The target is a bacterial DUF1330 domain-containing protein: MSVLVLVQGNPKPDKAEILQQYQQVARAVIGKHGGQPVARGSGIGSLHGAHKWQVGIVIRFPDEASVRAWYADPDYQKVLPLRDQAYGEGELEITMFQE

The starting antibody Fv, its heavy chain (HC) and light chain (LC) each numbered sequentially, is: VH: EVQLQQSGPELVQPGASVKISCKTSGYIFTLFSMHWVKQSHGKSLEWIGGIEPDDGETSYKQSFKDKATLTVDKSSSTAYMELNSLTSEDSAVYYCATSYLAYWGQGTLVTVSA VL: DILLTQSPAILSVSPGERVSFSCRASQSIIHHLHWFQQRINGSPRLLIEYVSNLLSGIPSRFSGSGSGTDFTLTINSVESEDIADYYCQQDRYPPATFGSGTKLEIK

In silico complex, binder last:
């Protein structure tokens, strides 16, 4: 059963080059593990809740094991310091949903 | 902006060696692997090998293990490939490329004269 | 080594036409198939990774499909800037290998 991964984030505007480096590797490893981008959007406001997310991405994976394989992949783990530089604490959420 | 700048063309004699450089900028050199690819005139692309800049660990296609040597210089963010015992079959354009072949250098033409 | 067979060797089409490039693997590579564009005197450029995932900045007229051993790159409506050689590449089984390429020409 496929799993949807929802990515919501507020990347730092002065870290665009770091973000691009992270995203290049993240995209490749997501693809390696069968992730397929379904949708991407820019934030247009919040209907309820405290966060005003600037970016939303939906990725479909074939199953939960594939999501966890992506997240545990050494190539992905190696670029997490770039992700931490690109986003502030509490400014990135990555969640899984059974479809 | 990620840039991979390779050294200029080489005209060399058979039996000689050549060392091609790939100077990088715009990303953290030690976090991405570097790969080398051969393109002979009128032919497809052929992966040679790769190197991890942080510890220097290499991997090679079997046919290139005795031909190519990959190294890095972390202080200058530069990768190198040395080709030894050159023959006319080594005449080609050689490219460096980052992890997952996402960014490529401009290529270095090596011509082995008779 | 995995052999990737691209066909045809040359595609010659008019601007605005739809064109498809074929790549066949000698054994299943699941979804580990990538497409590159190389313009004359240029370096290879990654267009599509993992069959169908377009890289940032690649026009939406490019798409990819297939699985296992048979893969297709499609340009929905060819433009003059698409004149190039196109290569498929696999990295499921070491060593990574490339197809022989298909040259796209515009009439």
């Amino acid at each position: 059963m496929s799993v949807l991964v929802l990515v919501q984030g507020n990347p730092k505007p002065d870290k665009a080059e770091i973000l691009q480096q992270y995203q290049q590797v993240a995209r490749a490893v997501i693809g390696k593990h069968g992730g397929q981008p379904v949708a991407r959007g820019s934030g247009i406001g919040s209907l309820h809740g405290a966060h005003k997310w600037q970016v939303g991405i939906v990725i479909r994976f074939p199953d939960e094991a594939s999501v966890r394989a992506w997240y545990a992949d050494p190539d992905y783990q190696k670029v997490l310091p770039l992700r931490d530089q690109a986003y502030g604490e509490g400014e990135l959420e990555i969640t899984m949903f059974q479809e | 902006e990620v840039q991979l700048q390779q050294s200029g063309p080489e005209l060399v004699q058979p039996g000689a060696s050549v060392k091609i450089s790939c100077k990088t900028s715009g990303y953290i050199f030690t976090l991405f692997s570097m790969h080398w690819v051969k393109q002979s005139h009128g032919k497809s692309l052929e992966w040679i090998g790769g190197i991890e800049p942080d510890d220097g660990e290499t991997s090679y296609k079997q046919s290139f293990k005795d031909k190519a040597t990959l190294t890095v210089d972390k202080s200058s963010s530069t990768a190198y490939m040395e080709l030894n015992s050159l023959t006319s079959e080594d005449s080609a354009v050689y490219y460096c490329a980052t992890s997952y072949l996402a960014y490529w250098g401009q290529g270095t033409l090596v011509t082995v004269s008779a | 080594d995995i052999l990737l067979t691209q066909s045809p060797a040359i595609l010659s089409v008019s601007p605005g036409e739809r064109v498809s490039f074929s790549c066949r693997a000698s054994q299943s590579i699941i979804h580990h198939l990538h497409w590159f564009q190389q313009r004359i005197n240029g370096s290879p450029r990654l267009l599509i990774e993992y069959v169908s995932n377009l890289l940032s900045g690649i026009p939406s007229r490019f798409s990819g499909s297939g699985s296992g051993t048979d893969f297709t790159l499609t340009i929905n409506s060819v433009e003059s800037e698409d004149i190039a050689d196109y290569y498929c590449q696999q990295d499921r089984y070491p060593p990574a290998t490339f197809g022989s390429g298909t040259k796209l020409e515009i009439k």

Every structure and outcome here is a computed prediction, unverified by measurement.

## Mutant 1

Does changing HC glycine 26 to alanine, HC aspartate 54 to alanine, HC tyrosine 100 to glutamine and LC tyrosine 50 to arginine damage the interface? Yes, predicted binding suffers badly.

In the starting design, HC Tyr100 rests against target Ala28, Val29 and Asp75 and hydrogen-bonds to that aspartate, while LC Tyr50 covers target Ala28, Gly31 and Lys32. The HC Gly26 backbone bonds to target Gln21, and HC Asp54 grazes target Lys78. The mutant cannot be placed reliably. Losing two rings from one helix is a plausible cause, though neither is isolated.

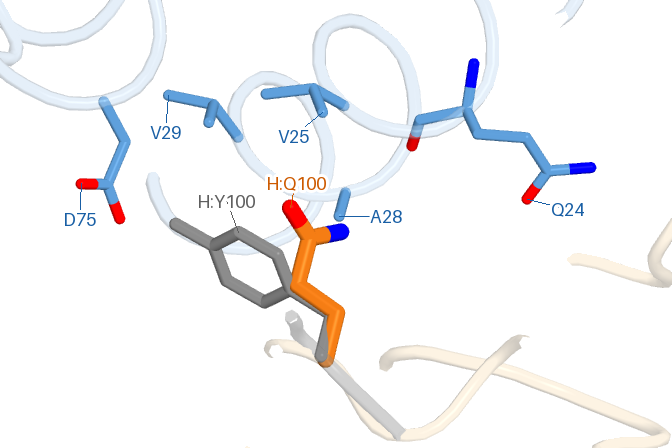
HC tyrosine 100 (gray) to glutamine (orange) is overlaid on the earlier pose, near target Ala28, Val29 and Asp75 (blue). In every panel, a dashed line is a polar contact in that particular model; a bond that most other predictions lack is treated as absent in the text.

## Mutant 2

Which way does binding move with HC phenylalanine 32 to arginine, HC tyrosine 100 to leucine, LC tyrosine 50 to aspartate and LC asparagine 53 to glycine? Sharply downward, the model predicts.

HC Phe32 lies against target Gln21, Val25 and Leu82, and LC Asn53 hydrogen-bonds to the backbone of target Gly35. With these and both tyrosines replaced, no convincing complex forms, perhaps because charges now face largely nonpolar patches.

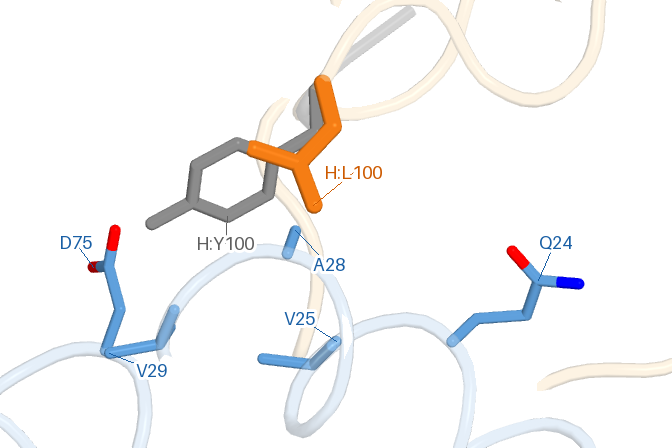
HC tyrosine 100 to leucine is overlaid on the earlier pose, near target Ala28, Val29 and Asp75.

## Mutant 3

Does HC phenylalanine 32 to leucine alone make the association less stable? No, the modelled association is more stable, and this becomes the running best.

The ring's packing against target Gln21, Val25 and Leu82 gives way to a light touch on Val25. Reduced contact does not explain the gain, although a smaller hydrophobic side chain may fit more easily.

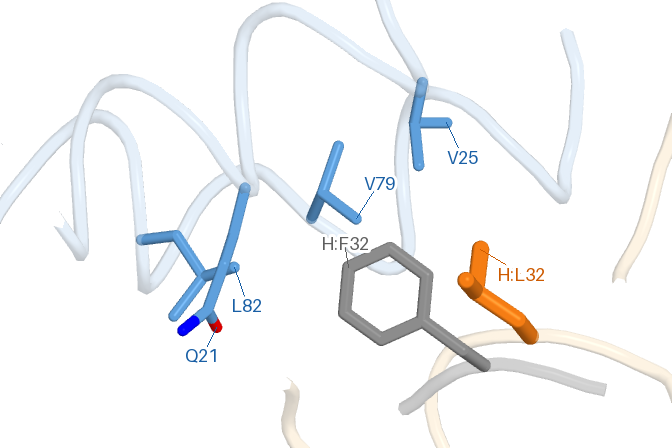
HC phenylalanine 32 to leucine appears with target Gln21, Val25 and Leu82.

## Mutant 4

Is binding preserved with HC glycine 26 to asparagine, HC tyrosine 27 to threonine, HC tyrosine 100 to threonine and LC asparagine 53 to tyrosine? No, it is predicted to be greatly reduced.

In the running best, HC Gly26 brushes target Gln21 and HC Tyr27 leans on it, while HC Tyr100 and LC Asn53 bond to target Asp75 and Gly35, respectively. The mutant has no dependable placement, so we cannot apportion the blame.

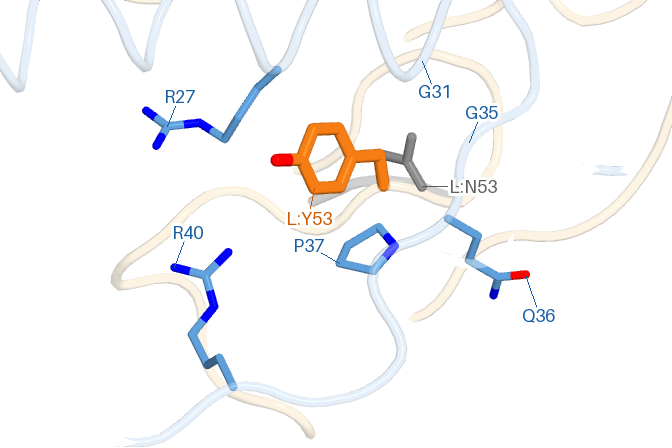
LC asparagine 53 to tyrosine appears with target Gly35, Gln36 and Pro37.

## Mutant 5

Does LC asparagine 53 to lysine, by itself, harm the interface? Yes, computed binding suffers severely.

Asparagine's short amide hydrogen-bonds to the backbone of target Gly35, in a loop. With lysine, the model finds no trustworthy arrangement. A long, positive side chain probably suits this close backbone contact poorly, especially with target Arg27 nearby.

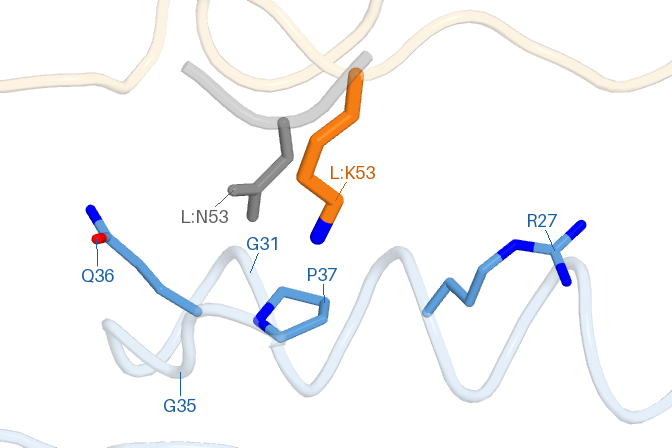
LC asparagine 53 to lysine appears with target Arg27, Gly35 and Gln36.

## Mutant 6

In which direction does HC tyrosine 103 to tryptophan shift binding? Neither: predicted binding is about the same, and tyrosine stays.

Tyrosine both packs against target Gln24 and hydrogen-bonds to it. Tryptophan keeps only the packing, while HC Tyr100 gains contact with target Asp75. An aromatic face may be enough at HC position 103.

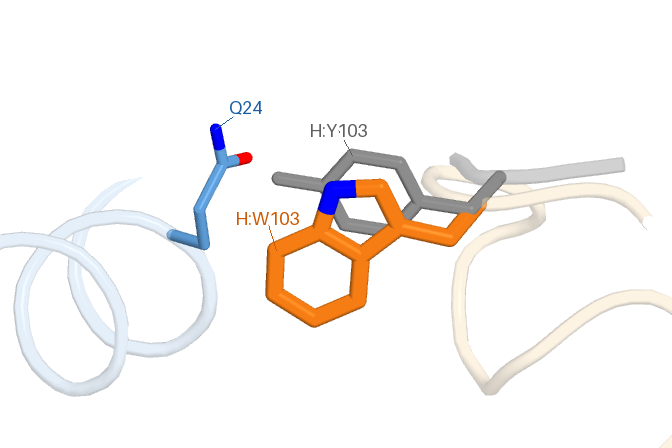
HC tyrosine 103 to tryptophan appears beside target Gln24.

## Mutant 7

Do HC glycine 26 to serine and LC histidine 32 to phenylalanine destabilize the association? No, it is predicted to grow more stable, and both enter the running best.

Before and after, HC position 26 only skims target Gln21, as LC position 32 does target Lys32. Elsewhere, HC Tyr27 gains packing with target Leu82, and HC Ile28 with target Gln24 and Val25, although LC His31 loses a bond to the backbone of target Gly34. The first HC loop may settle better, but neither substitution can claim that alone.

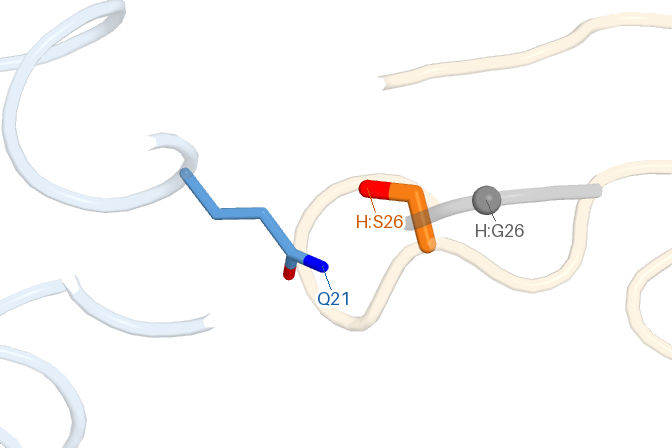
HC glycine 26 to serine appears beside target Gln21.

## Mutant 8

Does binding hold up with HC leucine 32 to tyrosine? No, modelled binding is reduced.

By now leucine nestles against target Val25, Asp75 and Lys78, whereas tyrosine keeps only Val25. HC Ile28 also loses target Gln24 and Val25, and the HC Leu31 backbone loses its bond to target Lys78. Leucine has now outdone two aromatics, suggesting that a ring crowds this loop.

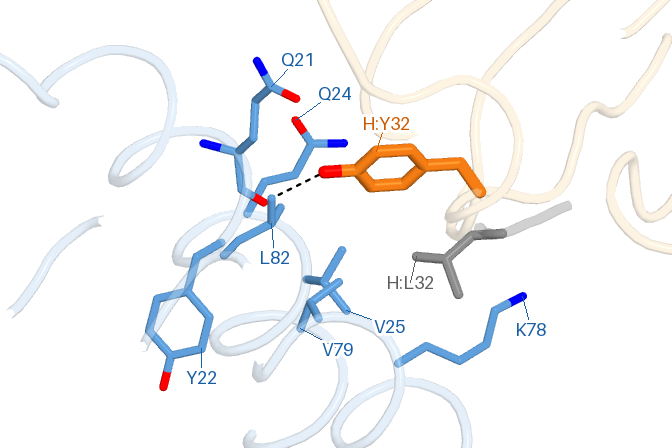
HC leucine 32 to tyrosine appears with target Val25, Lys78 and Leu82.

## Mutant 9

Is the interface damaged by HC isoleucine 28 to threonine, LC isoleucine 30 to valine, LC serine 56 to aspartate and LC proline 94 to serine? No, predicted binding benefits, and all four are carried forward.

LC Ser56 has no lasting contact, but aspartate forms a salt bridge with target Arg27, which gives up its bridge to LC Glu49. HC Thr28 only grazes the target, where isoleucine packs against Gln21, Gln24 and Val25. LC positions 30 and 94 make no consistent contact either way.

Meanwhile HC Val2, Tyr27 and Ala102 gain packing with target Gln21, Glu17 and Gln24, respectively, and HC Glu52 loses its bridge to target Lys78. The new charge pair is an attractive explanation, but it is not tested alone.

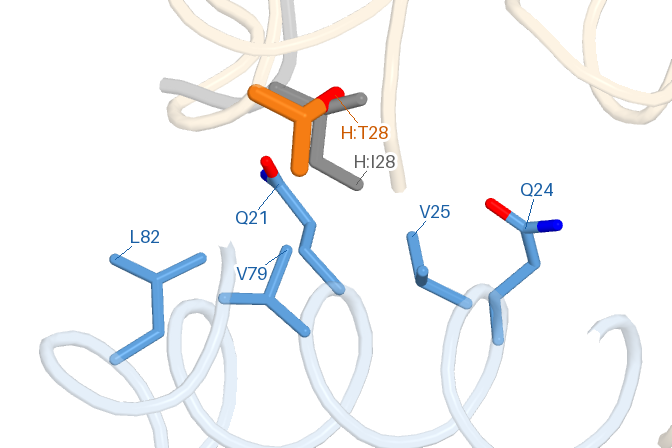
HC isoleucine 28 to threonine appears with target Gln21, Gln24 and Val25.

## Mutant 10

Where does binding go with HC threonine 28 to glutamate and LC aspartate 56 to tyrosine? Downward: computed binding deteriorates.

Glutamate packs against target Gln21 and Leu82, and tyrosine lies along target Arg27 and Arg40, hydrogen-bonding to the latter. But the salt bridge to Arg27 disappears, HC Tyr27 loses packing with target Gln21, and HC Leu32 leaves target Val25 and Asp75. These losses apparently outweigh the gains, even a restored bridge from HC Glu52 to target Lys78.

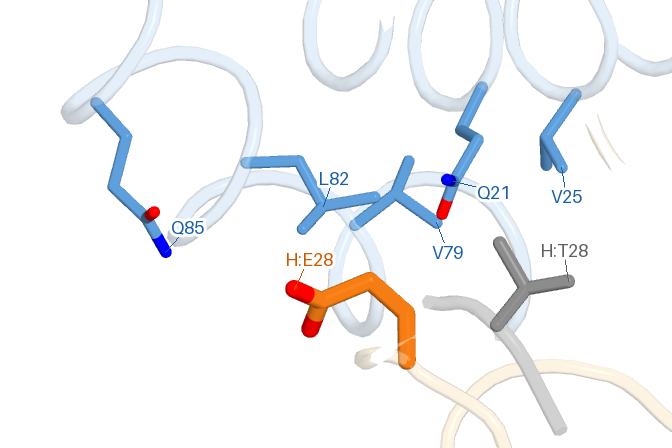
HC threonine 28 to glutamate appears with target Gln21 and Leu82.

## Mutant 11

Is the association less stable with HC serine 26 to glycine, HC serine 99 to leucine, LC histidine 31 to asparagine and LC aspartate 56 to serine? Yes, it is predicted to be far less stable.

Two substitutions are reversions, removing the side chains that bond to target Gln21 and Arg27. LC His31 normally hydrogen-bonds to the backbones of target Gly31 and Lys32 and covers Gly34, while HC Ser99 just reaches target Gln24. No credible pose emerges, so lost polar contacts and leucine's bulk both remain suspects.

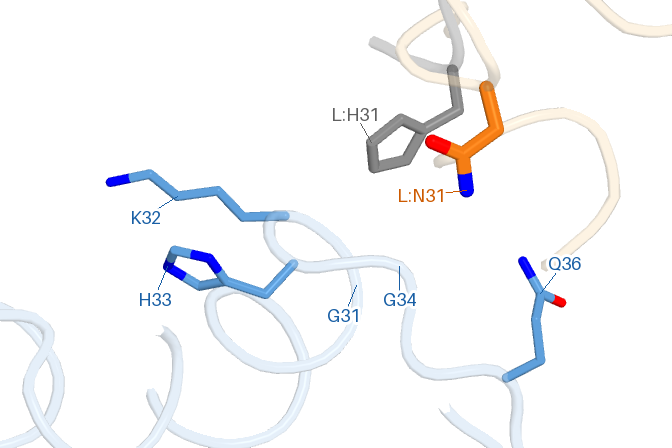
LC histidine 31 to asparagine appears with target Gly31, Lys32 and Gly34.

## Mutant 12

Is binding retained with HC glutamate 52 to aspartate? Yes, predicted binding is essentially unchanged, and the running best keeps glutamate.

Glutamate hardly meets target Lys78, whereas the shorter aspartate makes a salt bridge with it. That pairing seems to add little, possibly because water competes for both charges.

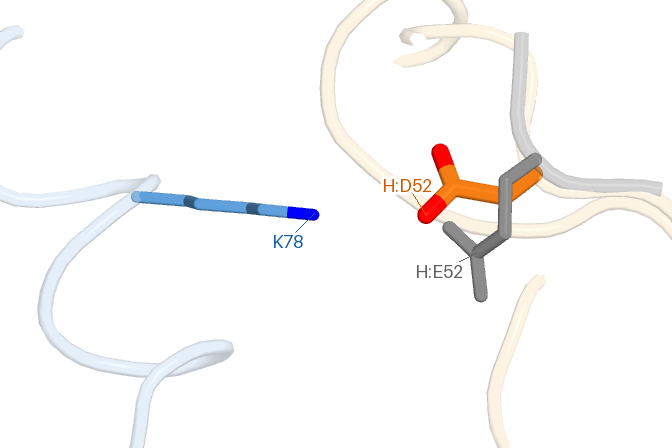
HC glutamate 52 to aspartate appears beside target Lys78.

## Mutant 13

Does HC tyrosine 100 to asparagine hurt the interface? Yes, expected binding suffers greatly.

Asparagine still meets target Ala28 and finds a hydrogen bond to the backbone of target Gln24, but abandons Val29 and Asp75. HC Tyr27 also loses contacts with target Glu17 and Gln21, and HC Leu32 with target Asp75. A small amide presumably cannot span two helices as tyrosine does.

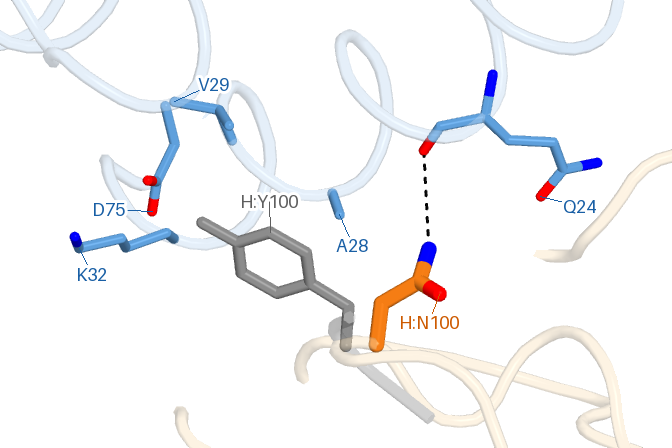
HC tyrosine 100 to asparagine appears with target Gln24, Ala28, Val29 and Asp75.

## Mutant 14

Which direction does binding take with HC tyrosine 27 to glycine, HC tyrosine 100 to serine, LC tyrosine 50 to lysine and LC serine 52 to aspartate? Steeply downward, by the model's account.

HC Tyr27 now spreads across target Glu17, Ile18, Gln21 and Leu82, the other two tyrosines share target Ala28, and LC Ser52 hydrogen-bonds to target Gln36. The mutant finds no reliable seat, plausibly because so much aromatic surface vanishes at once.

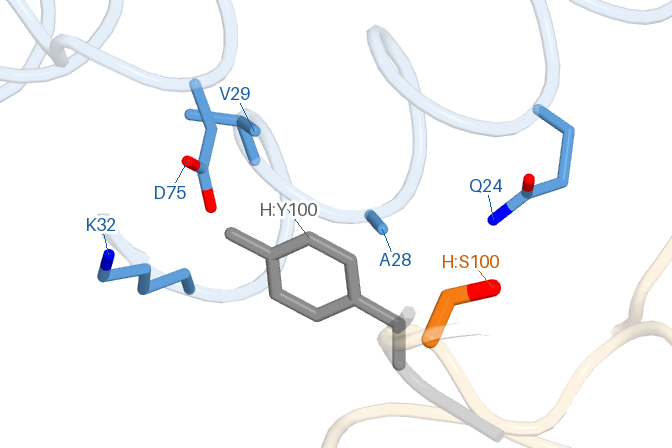
HC tyrosine 100 to serine is overlaid on the earlier pose, near target Ala28, Val29 and Asp75.

## Mutant 15

Does HC tyrosine 100 to phenylalanine loosen the association? Yes, the modelled association is less stable.

The ring still meets target Ala28 and Asp75, but the hydroxyl's bond to Asp75 goes, as does packing with Val29. HC Tyr27 slips from target Glu17 and Gln21, and gains at HC Thr28, Leu31 and Glu52 do not compensate. The setback is milder than with asparagine, suggesting that ring and hydroxyl both contribute.

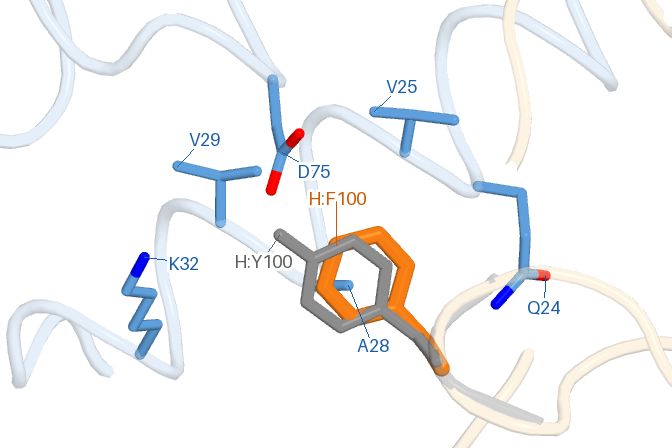
HC tyrosine 100 to phenylalanine appears with target Ala28, Val29 and Asp75.

## What this target wants

The best design overall is mutant 9, predicted to bind far better than the start: VH: EVQLQQSGPELVQPGASVKISCKTSSYTFTLLSMHWVKQSHGKSLEWIGGIEPDDGETSYKQSFKDKATLTVDKSSSTAYMELNSLTSEDSAVYYCATSYLAYWGQGTLVTVSA VL: DILLTQSPAILSVSPGERVSFSCRASQSIVHFLHWFQQRINGSPRLLIEYVSNLLDGIPSRFSGSGSGTDFTLTINSVESEDIADYYCQQDRYSPATFGSGTKLEIK

It carries the new residues HC Ser26, Thr28 and Leu32, and LC Val30, Phe32, Asp56 and Ser94.

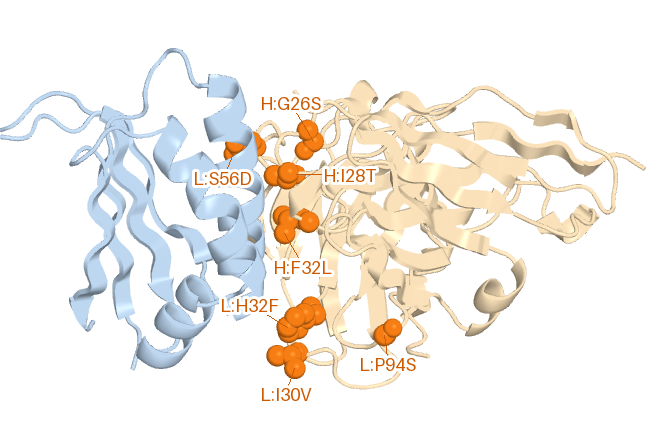
The final complex shows the target in pale blue and the binder in pale orange, with side chains that differ from the start as orange spheres.

The predictions favor tyrosine at HC 100, with its ring on target Ala28 and Val29 and its hydroxyl at Asp75. They prefer leucine to an aromatic at HC 32, and asparagine to lysine at LC 53, facing target Gly35. Either tyrosine or tryptophan serves at HC 103, and either acid at HC 52.

With less certainty, since these change only in groups, they favor tyrosines at HC 27 and LC 50 along the target's helices, serine at HC 26 beside target Gln21, histidine at LC 31 against the target backbone, and aspartate at LC 56 opposite target Arg27. They argue against trading the interface tyrosines for small or charged residues, and against adding local contacts at the cost of those made by HC Tyr27 and Leu32.